The target is a secretion system C-terminal sorting domain-containing protein from Bacteroidota, possibly a single domain of it.

Target sequence: MDCPPAPKPFTDKCIQMHIESLQPMLVEDSSHLTVLDCTTGRLVLKVLDIQGRVAKTVVTSMEEGNQRIALNMSDLRSGVYVLNAFFRDSFIKSFRFTKQ

Starting antibody Fv, with heavy (HC) and light (LC) chains each numbered sequentially: VH: EVQLQESGPSLVKPSQTLSLTCSVTGDSITRLILSWIRKFPGNKLEYMGYISDDGSTKYHPSLKSRISITRDTSKNQYYLQLNSVTTEDTATYYCASFFGAVWGAGTTVTVSS VL: DIVLTQSPATLSVTPGDSVSLSCRASQSVNFLLHWYQQKSHESPRLLIKYADELESGIPSRFSGSGSGTDFTLSINSVETEDFGMYFCQQNNMRGSTFGGGTKLEIK

Backbone model:
């Protein structure tokens, strides 16, 4: 994670939002996103297919700490997708999954 | 099926603005993330930037001072503007889906006096 | 920018040979690496998406492997239609770059 160092004379309190996992990656109806060490802020998840179509957008407000976010994928057609996560408008990470 | 087609001038003079249109069929651009990519003489590809489903944009840092990607949702089109062109902007310009599964046919733009 | 270094720059082969093309990233791109073929006067054609997934309609003699920084496109038993340019691309919502390409040509 590209977290800038805190200005001197402050302690380094750059809070690193970390997205641990998306499980399961072979998805029937739902999956879960595990988030560690989060601060408050807006999380946006954009689920894309290879055609560049945004098949689903999830917006949620995050609390401090560790959280597990349930994701309903039952509305997606079968296929391969990439979930893109943005926190406070900054891209964080992508996850590949397959909808069965 | 999403389909993309570029249109615009084939010749632009130095210091002018290059303006291109991509016409999109098969889905609404409000559900798509769409890119501009160019190919220089000598077979070098450059990713210029994208426009997201919500209208937000991301540009290559080297172009950020000169580039604008916009859209018209009522026409289902998105646009490239590249200001202050030089002969080094001579290239074939492509519109493409974000992950590259769909490309337009490309339009060759020459920048010369 | 993430730099993608493709090697070799030119690969001369006889039809029927099996070949491997390399793409090396200057920093990790995870699985977000795609392979394209481009023939003269054509738009790029997606071959392999997400490092290792064959695009629909692409012959099974093409395959991709790798993750992170080192990626390979393999062509098992090159056919005459396979000659042309091959590009890798890293692409995520932060930005995208292309490799310099490998020319696959007849020996």
């Amino acid at each position: 994670m590209d977290c800038p160092p805190a200005p001197k004379p402050f302690t380094d309190k750059c809070i690193q939002m970390h997205i641990e996992s998306l499980q399961p990656m072979l998805v029937e109806d739902s999956s879960h996103l595990t988030v560690l060490d989060c601060t408050t802020g807006r999380l946006v998840l954009k689920v894309l297919d290879i055609q560049g179509r945004v098949a689903k957008t999830v917006v949620t407000s995050m609390e401090e700490g560790n959280q597990r976010i349930a994701l309903n994928m039952s509305d997606l057609r079968s296929g391969v997708y990439v979930l893109n996560a943005f926190f406070r408008d900054s891209f964080i990470k992508s996850f590949r999954f397959t909808k069965q | 099926e999403v389909q993309l087609q570029e249109s615009g001038p084939s010749l632009v003079k130095p210091s002018q603005t290059l303006s291109l249109t991509c016409s999109v069929t098969g889905d609404s651009i409000t559900r798509l993330i769409l890119s501009w990519i160019r190919k220089f003489p000598g077979n070098k590809l450059e990713y210029m930037g994208y426009i997201s489903d919500d209208g937000s944009t991301k540009y290559h840092p080297s172009l950020k001072s000169r580039i604008s990607i916009t859209r018209d949702t009522s026409k289902n089109q998105y646009y490239l503007q590249l200001n202050s062109v030089t002969t080094e902007d001579t290239a074939t310009y492509y519109c493409a889906s974000f992950f590259g599964a769909v490309w337009g046919a490309g339009t060759t733009v020459t920048v010369s006096s | 920018d993430i730099v993608l270094t493709q090697s070799p720059a030119t690969l001369s082969v006889t039809p029927g040979d099996s070949v491997s093309l390399s793409c090396r990233a200057s920093q990790s791109v995870n699985f977000l690496l795609h392979w394209y073929q481009q023939k003269s006067h054509e738009s790029p054609r997606l071959l392999i998406k997400y490092a290792d997934e064959l695009e629909s309609g692409i012959p099974s003699r093409f395959s991709g492997s790798g993750s992170g920084t080192d990626f390979t496109l393999s062509i098992n038993s090159v056919e005459t239609e396979d000659f042309g340019m091959y590009f890798c691309q890293q692409n995520n919502m932060r930005g995208s770059t292309f490799g310099g390409g490998t020319k696959l040509e007849i020996k």

Every structure here is a prediction, and every binding outcome is computed rather than measured.

## Step 1: HC 53 and LC 31

HC p.Asp53Tyr with LC p.Phe31Leu is predicted to be strongly deleterious. In the starting design, HC Asp53 forms a salt bridge with target Lys46, while LC Phe31 rests against target Val82, Ser94, Phe95 and Arg96. The variant cannot be placed reliably, perhaps because it loses both a complementary charge and a broad aromatic surface. The starting design remains the current lead.

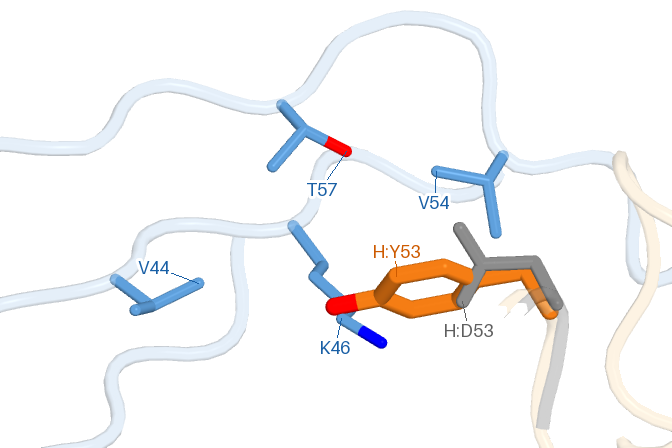
HC p.Asp53Tyr is overlaid on the earlier pose, with the old side chain gray, the new one orange, and target Val44, Lys46, Val54 and Thr57 blue. In every panel, a dashed line is a polar contact in that particular model; the discussion ignores those that don't recur across predictions.

## Step 2: HC 31 and LC 31

HC p.Arg31Leu with LC p.Phe31Asn scores far below the current lead, and its pose is uncertain. HC Arg31 hydrogen-bonds to target Val54 backbone to backbone, as leucine could in principle. Replacing the LC ring with a small amide therefore seems the likelier cause.

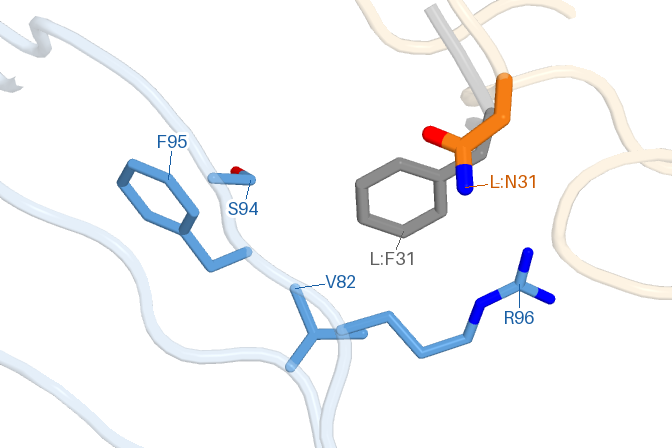
LC p.Phe31Asn is overlaid on the earlier pose beside target Val82, Ser94, Phe95 and Arg96.

## Step 3: HC 99 and LC 93

HC p.Phe99Met with LC p.Met93Tyr greatly outperforms the current lead in silico and replaces it. LC Tyr93 preserves methionine's packing against target Asn84, Phe86 and Phe91 and adds a hydrogen bond to Asn84, so a hydroxyl-bearing ring appears to suit this mixed aromatic and polar patch. HC residue 99 exchanges target Leu48 for Gly52, and LC Lys49 gains a hydrogen bond to the target Ile50 backbone. Either mutation could supply the benefit.

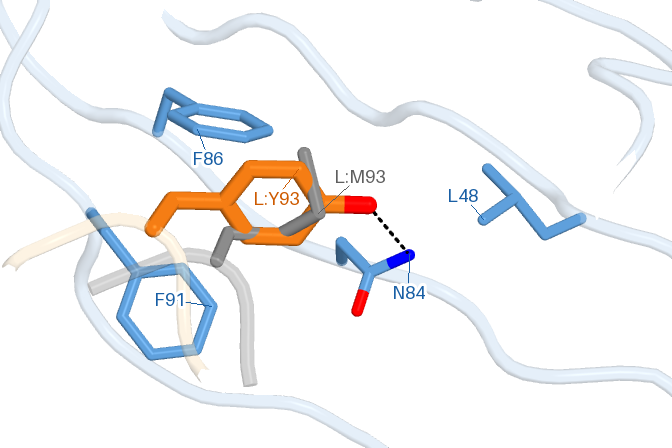
LC p.Met93Tyr is shown with target Leu48, Asn84, Phe86 and Phe91.

## Step 4: LC 31 and LC 94

Combining LC p.Phe31Tyr and LC p.Arg94Tyr is predicted to be highly deleterious. LC Arg94 lies against target Phe91 and hydrogen-bonds to its backbone. A rigid ring may fit poorly there, or the added hydroxyl may crowd the LC Phe31 site, but no dependable pose is available to distinguish these explanations.

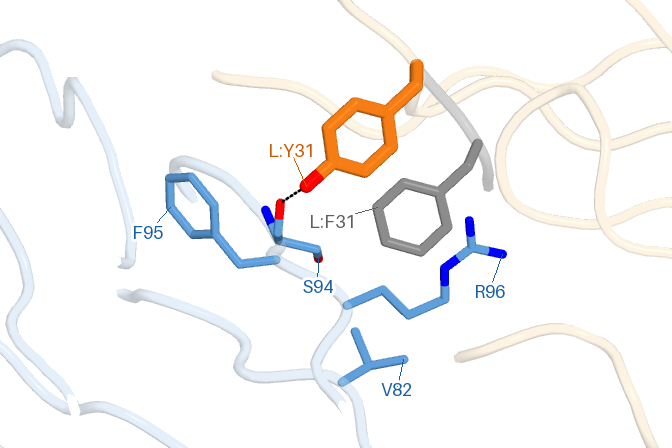
LC p.Phe31Tyr is shown with target Val82, Ser94, Phe95 and Arg96.

## Step 5: LC 50 and LC 92

LC p.Tyr50Arg with LC p.Asn92Tyr underperforms severely in silico. LC Tyr50 contacts target Ile50 and Val82 and makes a backbone hydrogen bond with Arg96. Arginine instead puts a positive charge beside target Arg96, probably causing repulsion. LC residue 92 trades target Phe91 for hydrogen bonds with Lys93 and Ser94, but the pose shifts and HC Ser52 loses its bond to target Lys46.

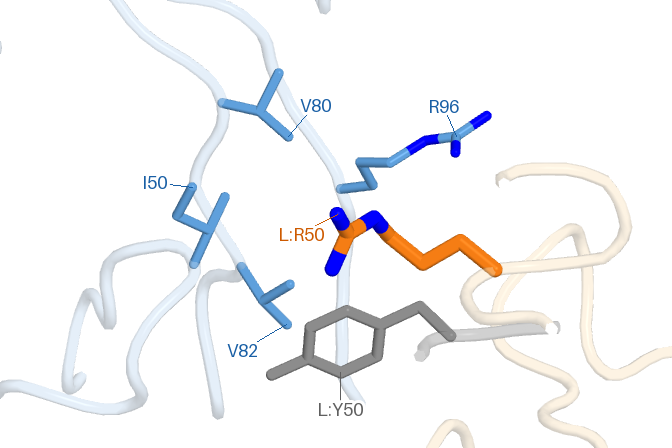
LC p.Tyr50Arg appears beside target Ile50, Val80, Val82 and Arg96.

## Step 6: HC 33 and LC 92

With HC p.Ile33Lys and LC p.Asn92Arg, the design scores far below the current lead. HC Ile33 normally meets target Leu48 and Val54, and LC Asn92 meets target Phe91. Both mutations bring charge toward hydrophobic residues, a plausible reason why no reliable pose emerges.

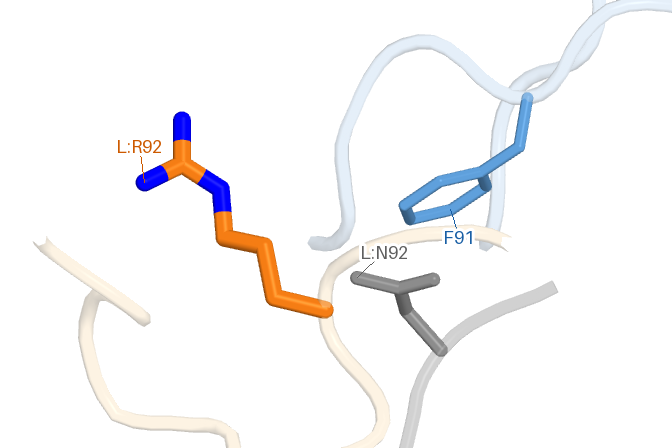
LC p.Asn92Arg is overlaid on the earlier pose near target Phe91.

## Step 7: LC 49 and LC 93

LC p.Lys49Arg with LC p.Tyr93Val is predicted to be strongly deleterious. Arginine retains the charge of LC Lys49, which contacts target Ile50. Valine, however, lacks the reach and hydroxyl that LC Tyr93 offers target Asn84, Phe86 and Phe91. This may be the greater disruption, although the variant's placement is unresolved.

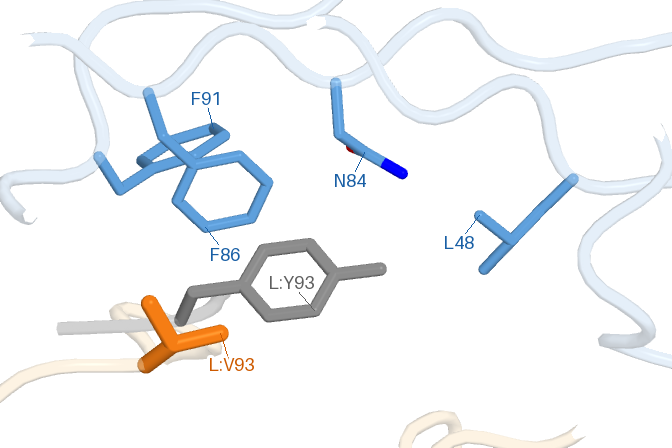
LC p.Tyr93Val appears with target Leu48, Asn84, Phe86 and Phe91.

## Step 8: LC 30 and LC 94

LC p.Asn30Asp with LC p.Arg94Asn scores above the current lead, and both mutations are carried forward. LC Asn94 keeps the packing and backbone hydrogen bond with target Phe91, so neither requires arginine. LC residue 30, previously grazing target Ser94, now also grazes Lys93. Such similar contacts explain little, though reduced positive charge may suit this basic stretch of the target.

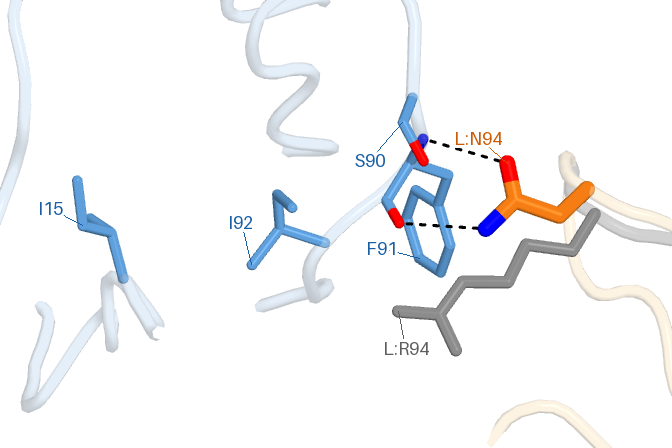
LC p.Arg94Asn is shown with target Ile15, Ser90, Phe91 and Ile92.

## Step 9: HC 27 and LC 50

The pair HC p.Asp27Glu and LC p.Tyr50Ile underperforms in silico. HC Glu27 preserves aspartate's salt bridge with target Arg53. LC Ile50 keeps contact with target Val82 and engages Arg96, but leaves target Ile50. Nearby, LC Leu32 loses target Phe91 and LC Tyr93 loses its hydrogen bond to target Asn84, suggesting that the LC Tyr50 ring helps seat its neighbours.

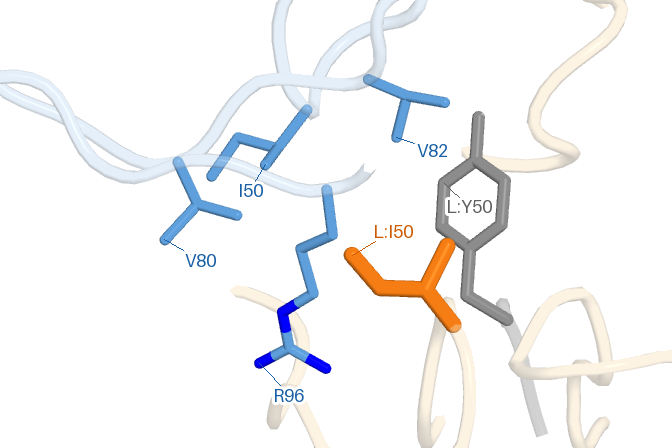
LC p.Tyr50Ile appears beside target Ile50, Val80, Val82 and Arg96.

## Step 10: HC 50 and LC 49

HC p.Tyr50Asn with LC p.Lys49Arg is predicted to be deleterious. LC Arg49 reproduces lysine's packing and hydrogen bond with target Ile50, although LC Tyr50 loses touch with that residue. HC Asn50 gives up a marginal contact with target Phe86. These small losses do not clearly implicate either mutation.

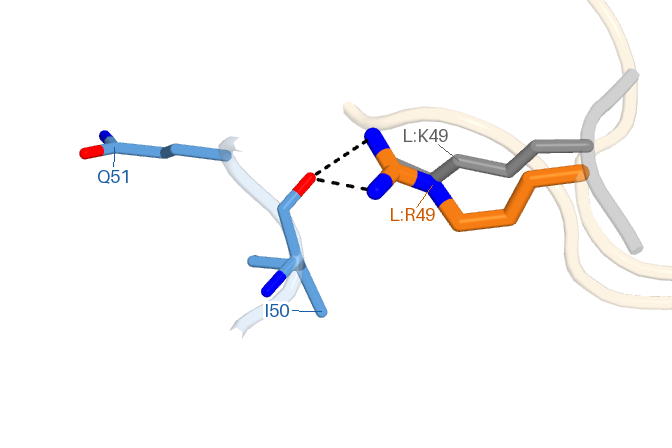
LC p.Lys49Arg is shown with target Ile50 and Gln51.

## Step 11: HC 58 and LC 32

HC p.Lys58Arg with LC p.Leu32Thr scores far below the current lead and yields no trustworthy pose. HC Lys58 only brushes target Asp89, and its charge is conserved. LC Leu32 sits against target Phe91 and Ser94, so the shorter, more polar threonine is the likelier liability.

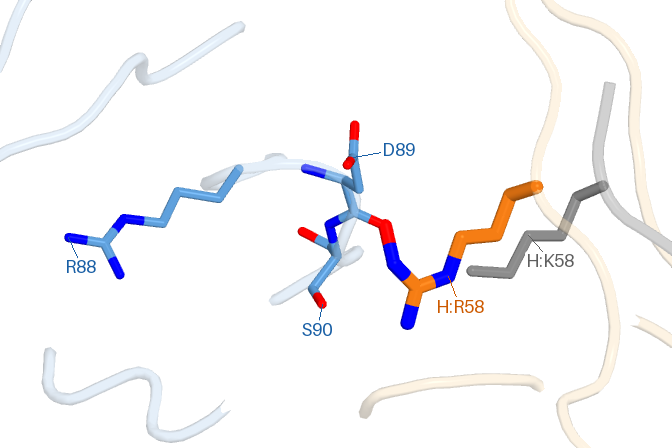
HC p.Lys58Arg appears near target Arg88, Asp89 and Ser90.

## Step 12: LC 30 and LC 93

Together, LC p.Asp30Gly and LC p.Tyr93Leu underperform by a wide margin in silico. LC Leu93 still touches target Asn84 and Phe86, but loses the hydrogen bond and the contact with Phe91. Glycine removes the negative charge near target Lys93. New packing by HC Phe98 on target Leu48 and HC Met99 on target Gln51 apparently cannot compensate.

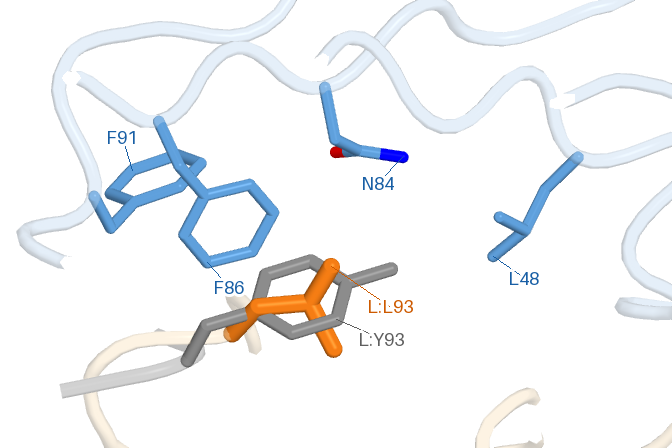
LC p.Tyr93Leu is shown with target Leu48, Asn84, Phe86 and Phe91.

## Step 13: HC 99 and LC 91

HC p.Met99Gln with LC p.Asn91Ala is predicted to be beneficial, and the variant becomes the current lead. HC Gln99 stays against target Gly52 and adds a hydrogen bond to the target Ile50 backbone, as suits an amide of roughly methionine's length. This may outweigh the packing that LC Lys49 and LC Tyr50 lose on target Ile50. LC residue 91 has no persistent target contact in either form, but could contribute indirectly.

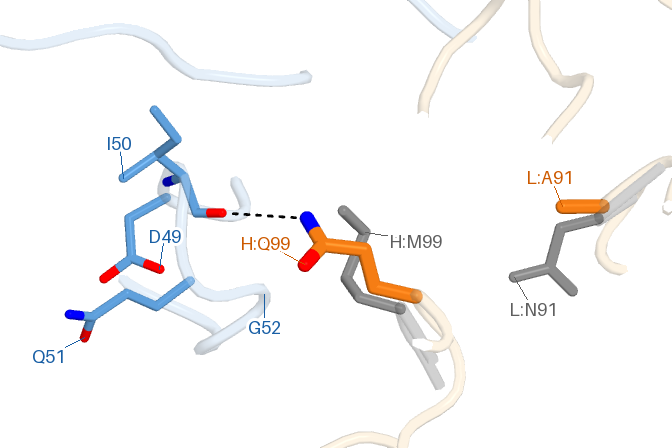
HC p.Met99Gln and LC p.Asn91Ala appear with target Asp49, Ile50, Gln51 and Gly52.

## Step 14: LC 30 and LC 52

The design carrying LC p.Asp30Ser and LC p.Asp52Ala scores far below the current lead. Alanine abolishes the salt bridge with target Arg96, and serine loses the glancing contact with target Lys93. Despite some new packing elsewhere, LC Phe31 leaves target Val82 and LC Asn92 leaves target Phe91. The result is consistent with this basic region favoring acidic partners.

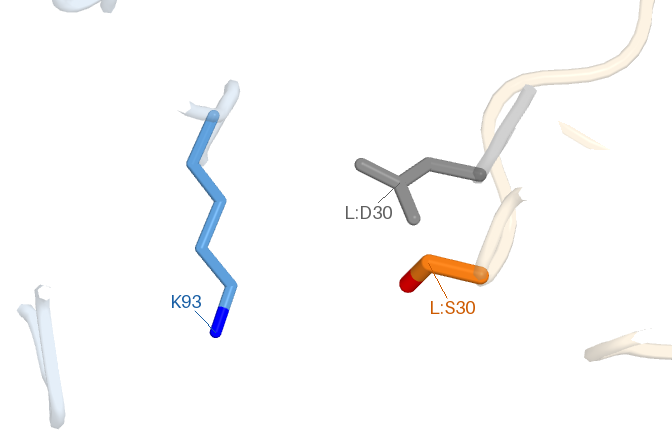
LC p.Asp30Ser is shown near target Lys93.

## Step 15: LC 50 and LC 93

LC p.Tyr50Val with LC p.Tyr93His is predicted to be highly deleterious. In a shifted pose, LC Val50 keeps the backbone hydrogen bond with target Arg96 but contacts Ile50 instead of Val82. LC His93 loses target Asn84 and Phe86 and only skims Phe91, while LC Phe31 sheds most of its packing. The smaller side chains may fail to hold the LC in register.

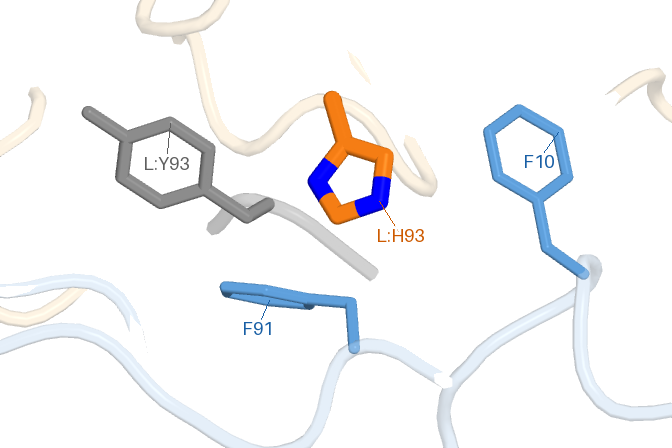
LC p.Tyr93His appears near target Phe10 and Phe91, with the earlier binder overlaid on the new pose.

## Step 16: HC 27 and LC 50

HC p.Asp27Tyr with LC p.Tyr50Thr greatly underperforms the current lead in silico. HC Tyr27 still touches target Arg53 but cannot form the salt bridge, and LC Thr50 loses tyrosine's contacts with target Val82 and Arg96. The binder shifts, breaking the salt bridge between HC Asp54 and target Lys46 and eroding LC Phe31 packing. Either mutation could drive this rearrangement.

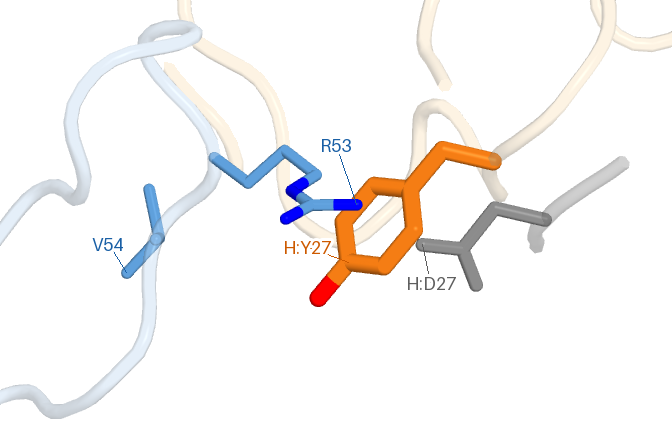
HC p.Asp27Tyr is shown with target Arg53 and Val54.

## The final design and the target's preferences

The best design is the lead from step 13, which scores far above the start. Its net mutations are HC p.Phe99Gln and LC p.Asn30Asp, p.Asn91Ala, p.Met93Tyr and p.Arg94Asn.

Final sequence: VH: EVQLQESGPSLVKPSQTLSLTCSVTGDSITRLILSWIRKFPGNKLEYMGYISDDGSTKYHPSLKSRISITRDTSKNQYYLQLNSVTTEDTATYYCASFQGAVWGAGTTVTVSS VL: DIVLTQSPATLSVTPGDSVSLSCRASQSVDFLLHWYQQKSHESPRLLIKYADELESGIPSRFSGSGSGTDFTLSINSVETEDFGMYFCQQANYNGSTFGGGTKLEIK

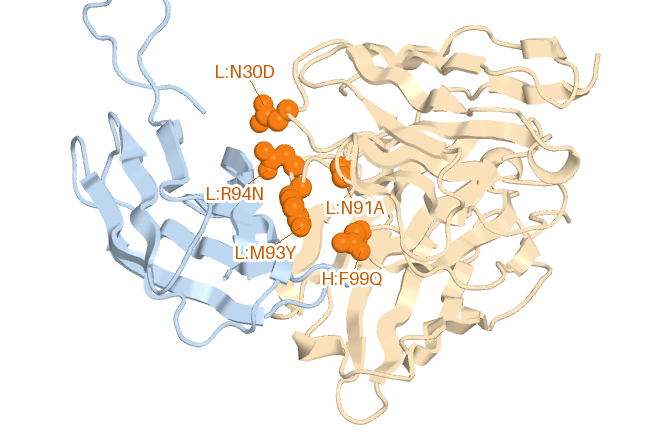
The final complex shows the target in pale blue and the binder in pale orange, with side chains that differ from the start as orange spheres.

Because the mutations come in pairs, preferences at individual positions remain inferences. The predictions favor aromatic and hydrophobic LC side chains over the target's strands: LC Phe31 and LC Tyr50 around target Val82 and Arg96, LC Leu32 against target Phe91, and LC Tyr93 across target Asn84, Phe86 and Phe91. HC Ile33 similarly covers target Leu48 and Val54.

Around this packing, they favor acids facing basic residues: HC Asp27 at target Arg53, HC Asp53 and HC Asp54 at target Lys46, LC Asp52 at target Arg96 and, more tentatively, LC Asp30 near target Lys93. The target backbone takes hydrogen bonds at Ile50 from HC Gln99 and LC Lys49, and at Phe91 from LC Asn94, while at Val54 it pairs with the HC Arg31 backbone.

The predictions disfavor removing those acids, shrinking the LC aromatics, or adding positive charge at HC 33, LC 50 or LC 92. Even the conservative LC p.Phe31Tyr and LC p.Lys49Arg occur only in designs that underperform in silico.